Reshaping a minibinder against a Roadblock/LAMTOR2 protein

The surface this binder covers combines helices, loops and a glycine-rich strand, with both greasy and charged side chains. It belongs to the target, a Roadblock/LAMTOR2 domain-containing protein from an Omnitrophica bacterium, possibly shown here as just one domain.

Target sequence: MDENLTPTEIFYKMRNQALNLEPEDIGVHPSKDLKHVYGILMEIGHPDGVVTLIVLADGTVSLYYENGGGLIGAGGEAEVHKAAEEFLKVVEGHHRHFQEAHVGKLPEDGQVLFYVLTYRRGILTGEASETKLGDKTHGLTEVFFAGHNVISELRRIEEFREAE

Starting binder, 91 residues: MSILEKKIKIILKQIVEMALNALAKGSSKFRFLIDQLLTKKKVALTIDLSKYVNNADALIEDIADQYLDKMGSDSISEEEVEELEDIAKKV

Computed backbone of the complex, before any changes:
Amino acid sequence: MDENLTPTEIFYKMRNQALNLEPEDIGVHPSKDLKHVYGILMEIGHPDGVVTLIVLADGTVSLYYENGGGLIGAGGEAEVHKAAEEFLKVVEGHHRHFQEAHVGKLPEDGQVLFYVLTYRRGILTGEASETKLGDKTHGLTEVFFAGHNVISELRRIEEFREAE
Amino acid sequence: MSILEKKIKIILKQIVEMALNALAKGSSKFRFLIDQLLTKKKVALTIDLSKYVNNADALIEDIADQYLDKMGSDSISEEEVEELEDIAKKV
């Protein structure tokens, strides 16, 4: 690489790649189970920065931290794969809970942002406080919990590798 | 390190370097090849870019070493060398 990028710049570039993905870039088409959705980003705002989960219909799963850490390639692990498939099905079933909006903002501390990649409606978004999602008082609570199940499996992989 | 492991490491470092260069240029197309390769091989990698600030070569080396460590020397074959060479040609 001719230019050095900061960890945060790489995070933004990886995130933007996902937001700009077309279905043909990852070889996916509408299916019986996923008629509208081919990917989702779930972003969680913390005081230390944003954590972004990316799940795509080609089976790939990645987790990026705004400070430059991440986990890639985990979508092949059986438990991650299962959680990711369920997450996309839940997102598909909730696609009407998301709106067209400006893309690219990051969640503030305590907020969760969703970006849903769709075949026909472009990128749809949703935003809610983490507290309301956790208290089950929001229409996107199921989406949030399904996304957190993926994160939980990814975190088990990270902890196992660090202990080795 | 075996001859095959050395070949794989060289090719993998080329692939990762090309992916980072494409990322720096704002090209979105190449990222999916890396994620799909790792997913197919069931190789989950951790990244810590804070360790490699201003040192892309060290990051590339780390990614290649993690890949080889996960795959193990007994799992490495000429077919994997050919697969990686084919991916490198797509860029």

However believable they seem, all the structures and binding effects here are computed, not measured. Each mutant is made from, and compared with, the incumbent, the best design so far. Changes are always in the binder, and the target's residues are marked as such.

1. What happens with L38R and L49M? The modelled interface deteriorates sharply. In the incumbent, L38 on helix 2 rests against target I72 and G73, while L49, in a loop, lies on target P7 and I10 and shares a backbone hydrogen bond with target G68. The mutant has no reliable placement, so its contacts are unknown. Arginine may suit a greasy patch poorly, but the two changes cannot be separated.

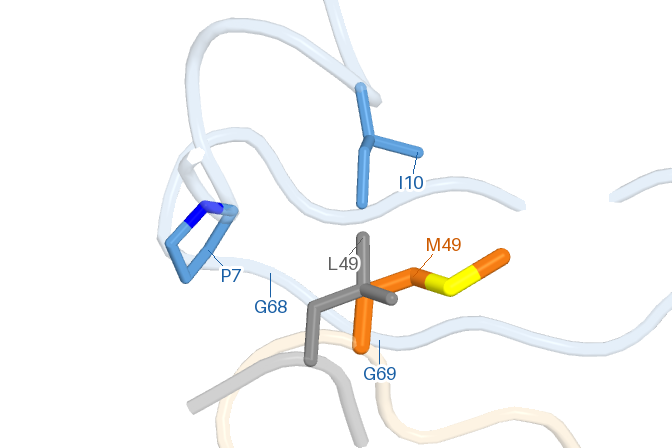
L49M beside target P7, I10, G68 and G69, with the old side chain gray, the new one orange and target residues blue. Only one of the repeated predictions is pictured each time, with dashes for its possible hydrogen bonds; the text goes by what most predictions agree on, which may be fewer bonds.

2. How do E17L, Q36A, T39I and L45D fare? Together they make the modelled interface deteriorate badly, leaving no trustworthy pose. E17 on helix 1 has no lasting contact to lose. On helix 2, Q36 normally hydrogen-bonds to target D58 and the backbone of target I26, and T39 touches target G75. L45, in the binder's strand, pairs backbones with target I72. Alanine cannot make side-chain hydrogen bonds and aspartate is a poor strand former, so either might contribute.

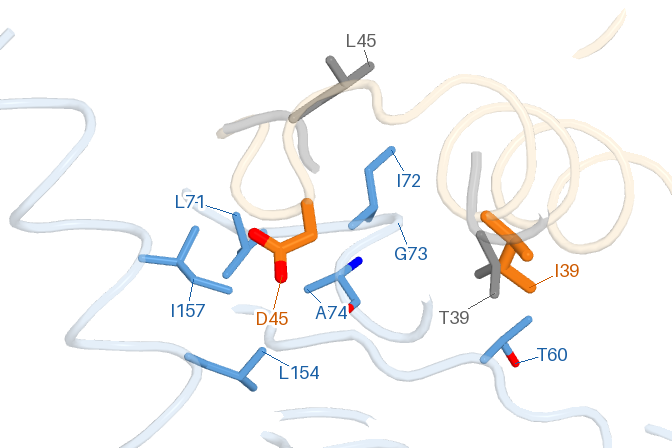
L45D and T39I laid onto the incumbent's pose, near target T60, I72, G73 and A74.

3. What about L20P with L23V, both in helix 1? The modelled interface deteriorates greatly. L20 has no steady partner, but L23 sits against target K13, M14 and Q17. The mutant cannot be positioned with confidence. Proline may disrupt the helix, and the shorter valine may fall short of that patch.

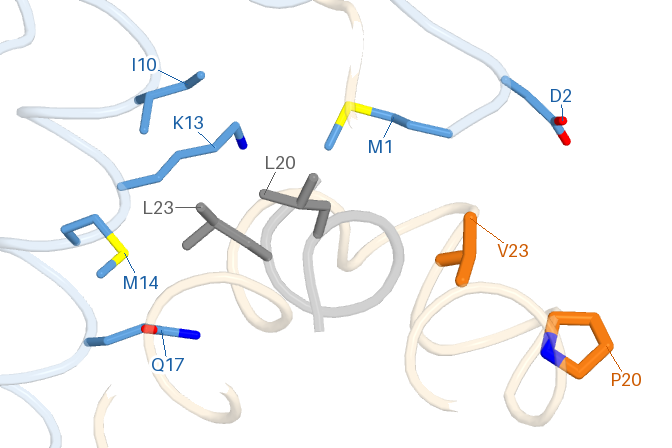
L23V and L20P laid onto the incumbent's pose, near target K13, M14 and Q17.

4. Where do N21V, F32I, L38Q and L49H lead? To a modelled interface that deteriorates severely, with no dependable pose. N21 on helix 1 makes no regular contact, and F32 on helix 2 touches target I26. Glutamine and histidine replace the leucines that cover target I72, P7 and I10, so lost hydrophobic packing is a plausible, though untested, explanation.

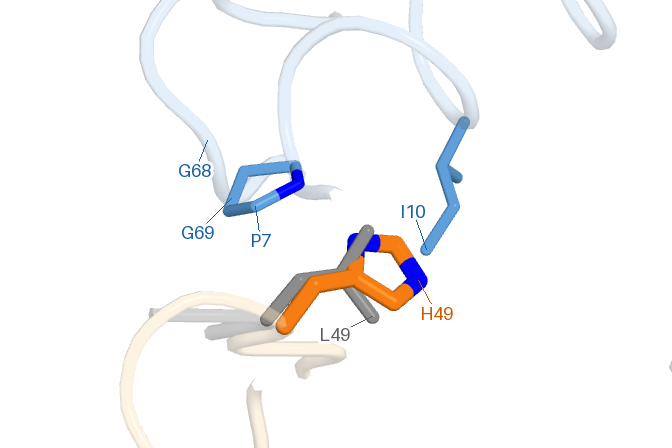
L49H with target P7, I10, G68 and G69.

5. What do L20H, L23I, V43L and A44L do? The modelled interface deteriorates by a wide margin. Besides altering helix 1, they enlarge two loop residues: V43, which grazes target I72 and G73, and A44, which sits on target A74 and hydrogen-bonds through its backbone to target R161. Leucine might crowd this loop, but without a credible pose the cause stays open.

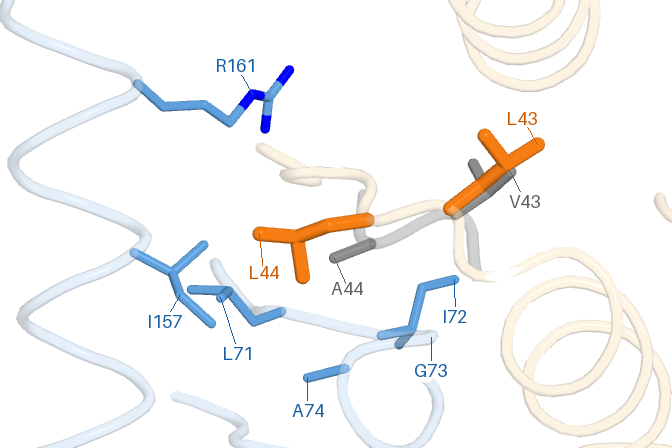
A44L and V43L near target I72, G73, A74 and R161.

6. And S27I, K42E and L49I, all in loops? The modelled interface deteriorates steeply, and the binder's position becomes uncertain. In the incumbent, the backbone of S27 bonds to target Q17, and K42 leans on target G76. The mutant adds bulk at the first and reverses the charge at the second. Isoleucine keeps position 49 greasy but branches nearer the backbone, which might alter its fit against target P7 and I10.

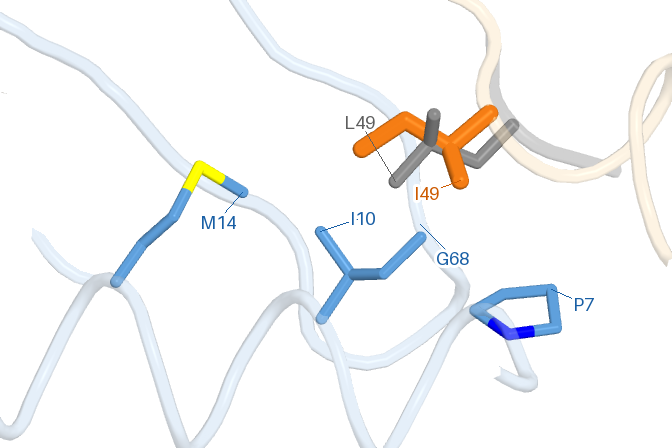
L49I with target P7, I10, M14 and G68.

7. What comes of A24W and V43Q? The modelled interface deteriorates heavily. A24 on helix 1 is close enough to target K13 for a backbone hydrogen bond, so tryptophan may be too large there. Glutamine also makes the loop near target I72 more polar. No convincing pose emerges to distinguish these ideas.

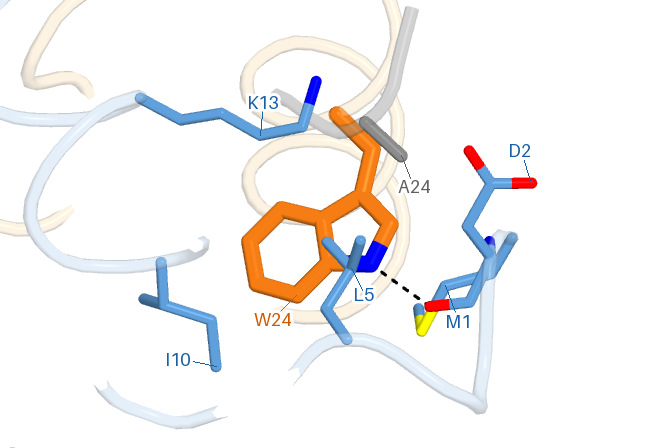
A24W near target L5, I10 and K13.

8. How does T46D do alongside A56P? The modelled interface deteriorates, though less drastically, and again the pose is unreliable. T46 in the strand lies against target R161, while A56 in helix 3 has no stable contact. Aspartate might seem a natural partner for arginine, but target E158 and E162 are also nearby and could repel it.

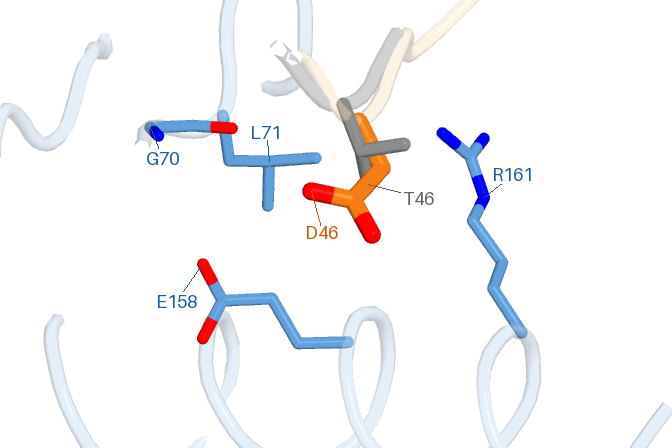
T46D with target G70, L71, E158 and R161.

9. What is the effect of R31M and T46K? The modelled interface improves, and this mutant becomes the incumbent. On helix 2, M31 keeps the arginine's contact with target M14 but gives up target Q17 and a hydrogen bond to target Y64. K46 trades packing on target R161 for a salt bridge to target E162. Elsewhere, A24 reaches target L5, K29 reaches target L21 and D35 bonds to the backbone of target G73, while L23 and F32 lose some packing. Methionine plausibly suits the greasy neighbourhood and lysine the acidic one, though neither is tested alone.

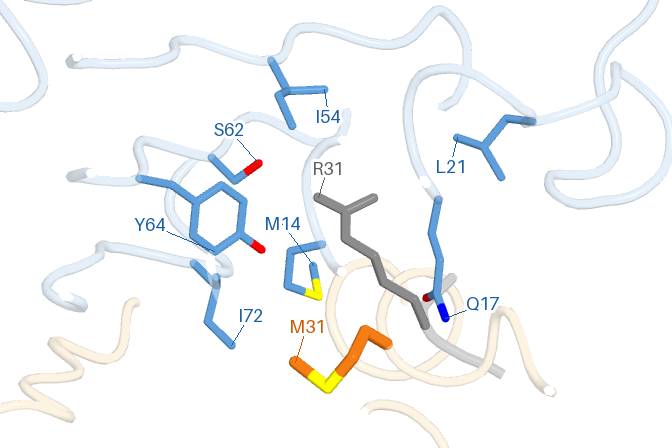
R31M among target M14, Q17, L21 and Y64.

10. What follows from L23I, L38F and V53I? Here the modelled interface deteriorates strongly. I23 still touches target K13 and M14, and I53, in a loop, still touches target P7. F38 keeps target I72 but loses target G73. D35 gains target S62 and I72, while A24 slips off target L5 and Q36 stops packing on target D58. These modest shifts do not explain so large a decline.

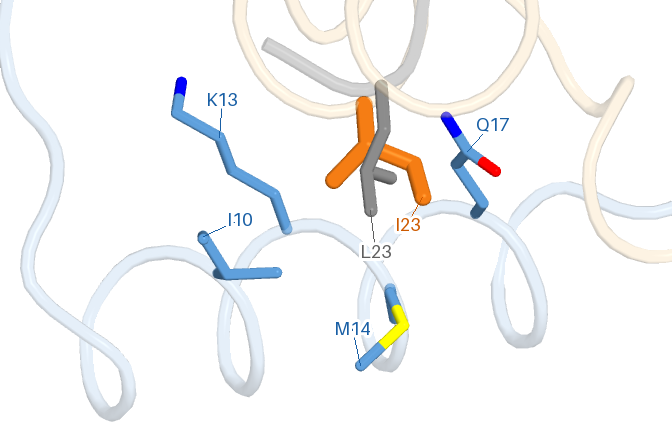
L23I with target I10, K13, M14 and Q17.

11. What if the changes are K29I, L33F, I47V and L49Y? Then the modelled interface deteriorates considerably. On helix 2, I29 stays against target L21 and D25 but loses the lysine's salt bridge to D25 and its hydrogen bond to the backbone of target N20. Position 33 remains out of contact. In the strand, V47 preserves both the backbone pairing with target G70 and the packing on target I72. Y49 covers target P7 and I10 but no longer bonds to target G68. The lost polar links are the likeliest cost.

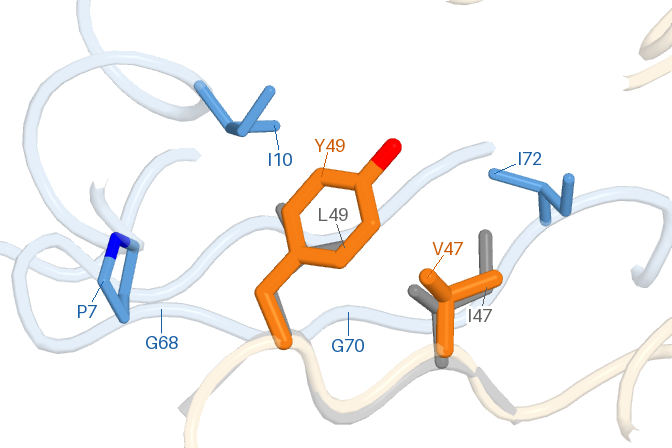
L49Y and I47V with target P7, I10, G68, G70 and I72.

12. How about D35E with K70R? With this pair the modelled interface improves, and both are carried forward. On helix 2, E35 keeps target T60 and exchanges a bond to the backbone of target G73 for hydrogen bonds to target S62 and Y64, plus packing on target I72. Its extra carbon probably brings those hydroxyls within reach. On helix 3, R70 remains near the like charge of target R161, but now packs on it and forms a salt bridge with target E164. Q36 loses a contact with target T60.

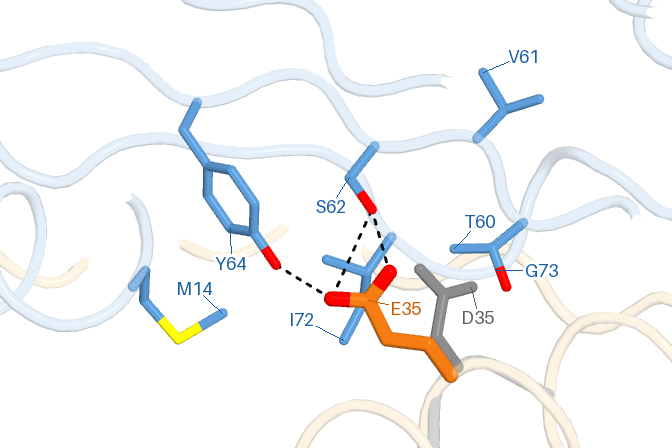
D35E among target T60, S62, Y64, I72 and G73.

13. What becomes of a mutant with T39Q, K42A, I47S and L49Y? Its modelled interface deteriorates dramatically, and no firm pose is found. The incumbent's T39 and K42 cover target G75 and G76, while I47 and L49 hold the stretch from target G68 to I72. Alanine and serine offer less packing surface, and tyrosine may again disturb the backbone pairing, but no single culprit can be named.

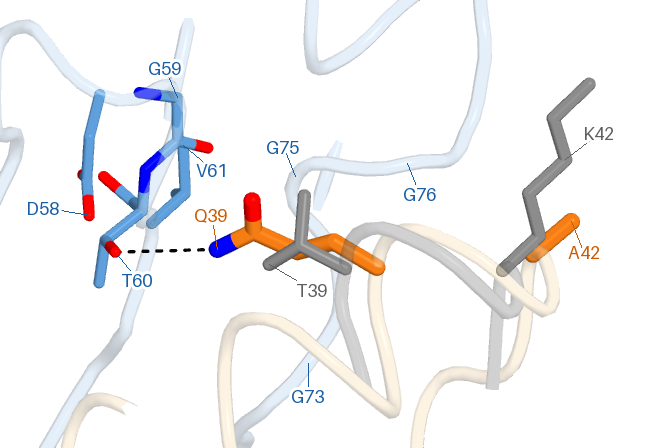
T39Q and K42A near target G59, G73, G75 and G76.

14. What do N21M, S28H, F32M and L45M bring? The modelled interface deteriorates a great deal. M21 settles on target M1, and H28 on helix 2 packs against target Q17 and N20, where the old residues only brushed the target. M45 retains the backbone pairing with target I72. M32 keeps target Q17, L21 and L56, swapping target A18 for I26 and T60. The contacts do not account for the result, although flexible methionine may fill this site less well than a rigid ring.

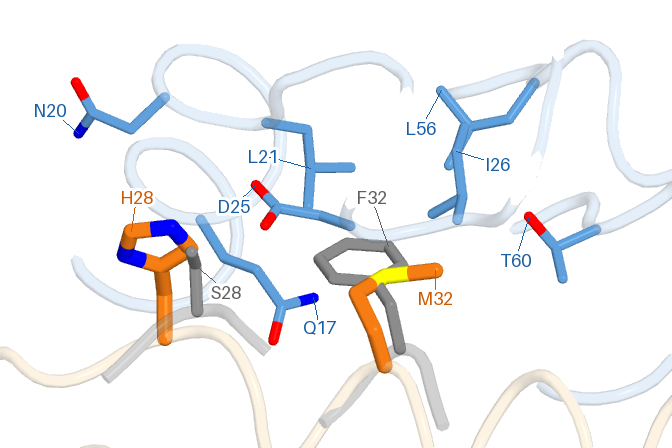
F32M and S28H near target Q17, N20, L21, I26 and L56.

15. Where do L23I, T39V, A56P and D69K leave things? The modelled interface improves, and all four enter the incumbent. I23 keeps target M14, loses target K13 and gains a backbone hydrogen bond to target Q17. V39 extends from target G75 to G59 and G73, perhaps because a compact, nonpolar side chain lies well on glycines. On helix 3, P56 stays out of contact, while K69 replaces an unpartnered acid and makes a salt bridge to target E164. L23I and A56P also appear in earlier losing mutants, so a change cannot be judged by its group alone.

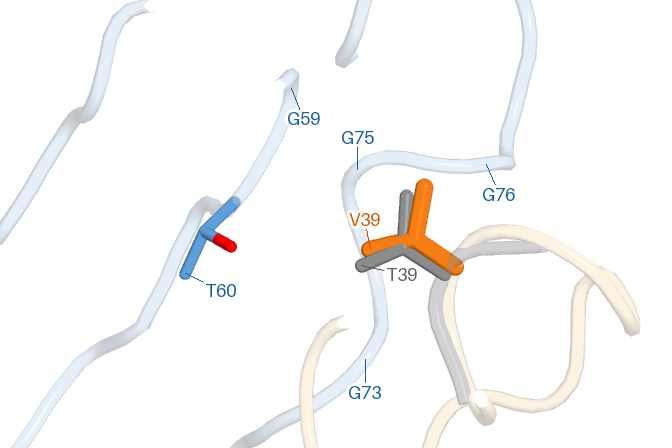
T39V with target G59, T60, G73, G75 and G76.

16. What results from S27N, Q36K, A44G and L49M? The modelled interface deteriorates markedly. N27, like the serine, only skims target Q17, and M49 keeps the leucine's contacts. K36 loses the hydrogen bonds to target I26 and D58 and scarcely reaches either. G44 keeps its backbone bond to target R161 but leaves target A74. I23 gains target I10 but drops its bond to target Q17, and I47 stops packing on target G70. Glycine may loosen the loop leading into the strand, though that is unproven.

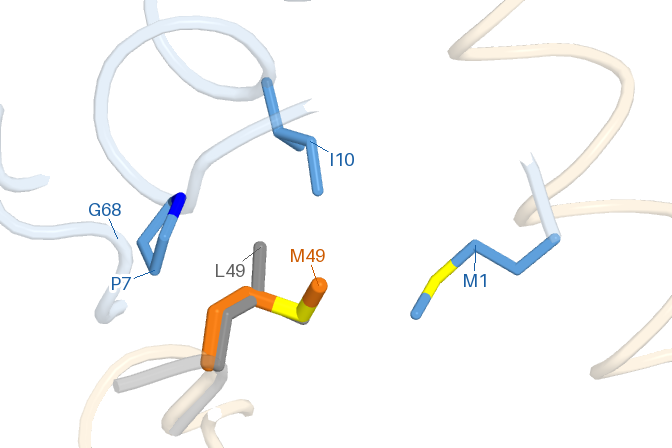
L49M with target M1, P7, I10 and G68.

17. And what of A19Y, Q36K and L38Y? The modelled interface improves, making this mutant the incumbent. Y19 reaches from helix 1 to target I72, which the alanine does not, and Y38 stays on I72 while releasing target G73. K36 gives up the glutamine's hydrogen bonds, but this time bonds to the backbone of target D58 and packs against that residue. S28 and M31 gain contacts with target Q17, and S28 with target L21, while E35 leaves target T60 and V39 leaves target G59. Enclosing I72 with aromatic rings may be the benefit, but no mutant isolates it.

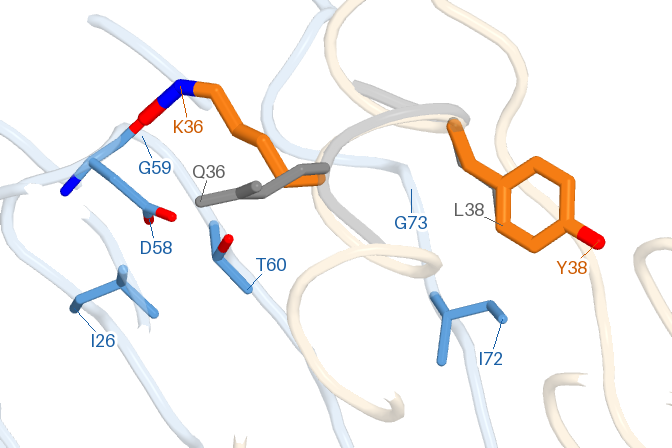
Q36K and L38Y with target I26, D58, I72 and G73.

The best design overall is mutant 17, which accumulates the changes of mutants 9, 12 and 15 as well. Its modelled interface improves greatly on the starting one and is predicted with confidence.

Final binder: MSILEKKIKIILKQIVEMYLNAIAKGSSKFMFLIEKLYVKKKVALKIDLSKYVNNPDALIEDIADQYLKRMGSDSISEEEVEELEDIAKKV

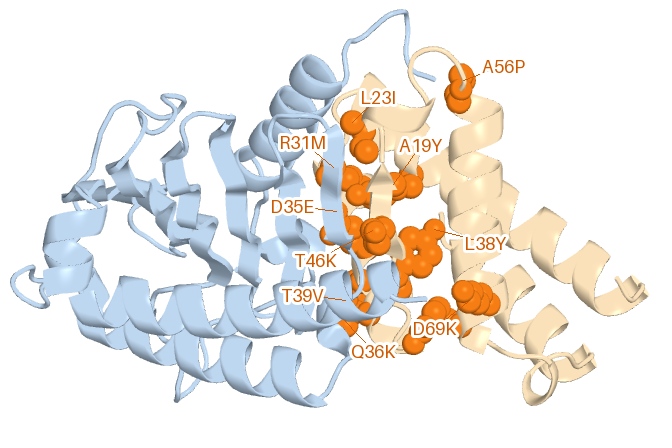
The final complex, with the target pale blue, the binder pale orange and the side chains that differ from the start as orange spheres.

So what does this target want? The predictions favor a binder whose residues 45, 47 and 49 pair backbones with target I72, G70 and G68, with leucine at 49 over target P7 and I10. They favor hydrophobic side chains at 23 and 31 on target M14, phenylalanine at 32 against target L21 and L56, tyrosines at 19 and 38 around target I72, and a compact valine at 39 on the target's glycines.

Among polar contacts, they favor glutamate at 35 for target S62 and Y64, a hydrogen-bonding side chain at 36 for target D58, and positive residues at 29, 69 and 70 for target D25 and E164. Lysine at 46 also stays, although in the final model it packs on target R161 instead of bridging to target E162.

The predictions argue against acids in the binder's strand, bulk at 24, proline at 20, and replacing A44 or L49. Since every change here comes with others, these are leanings drawn from combinations, not verdicts on single residues.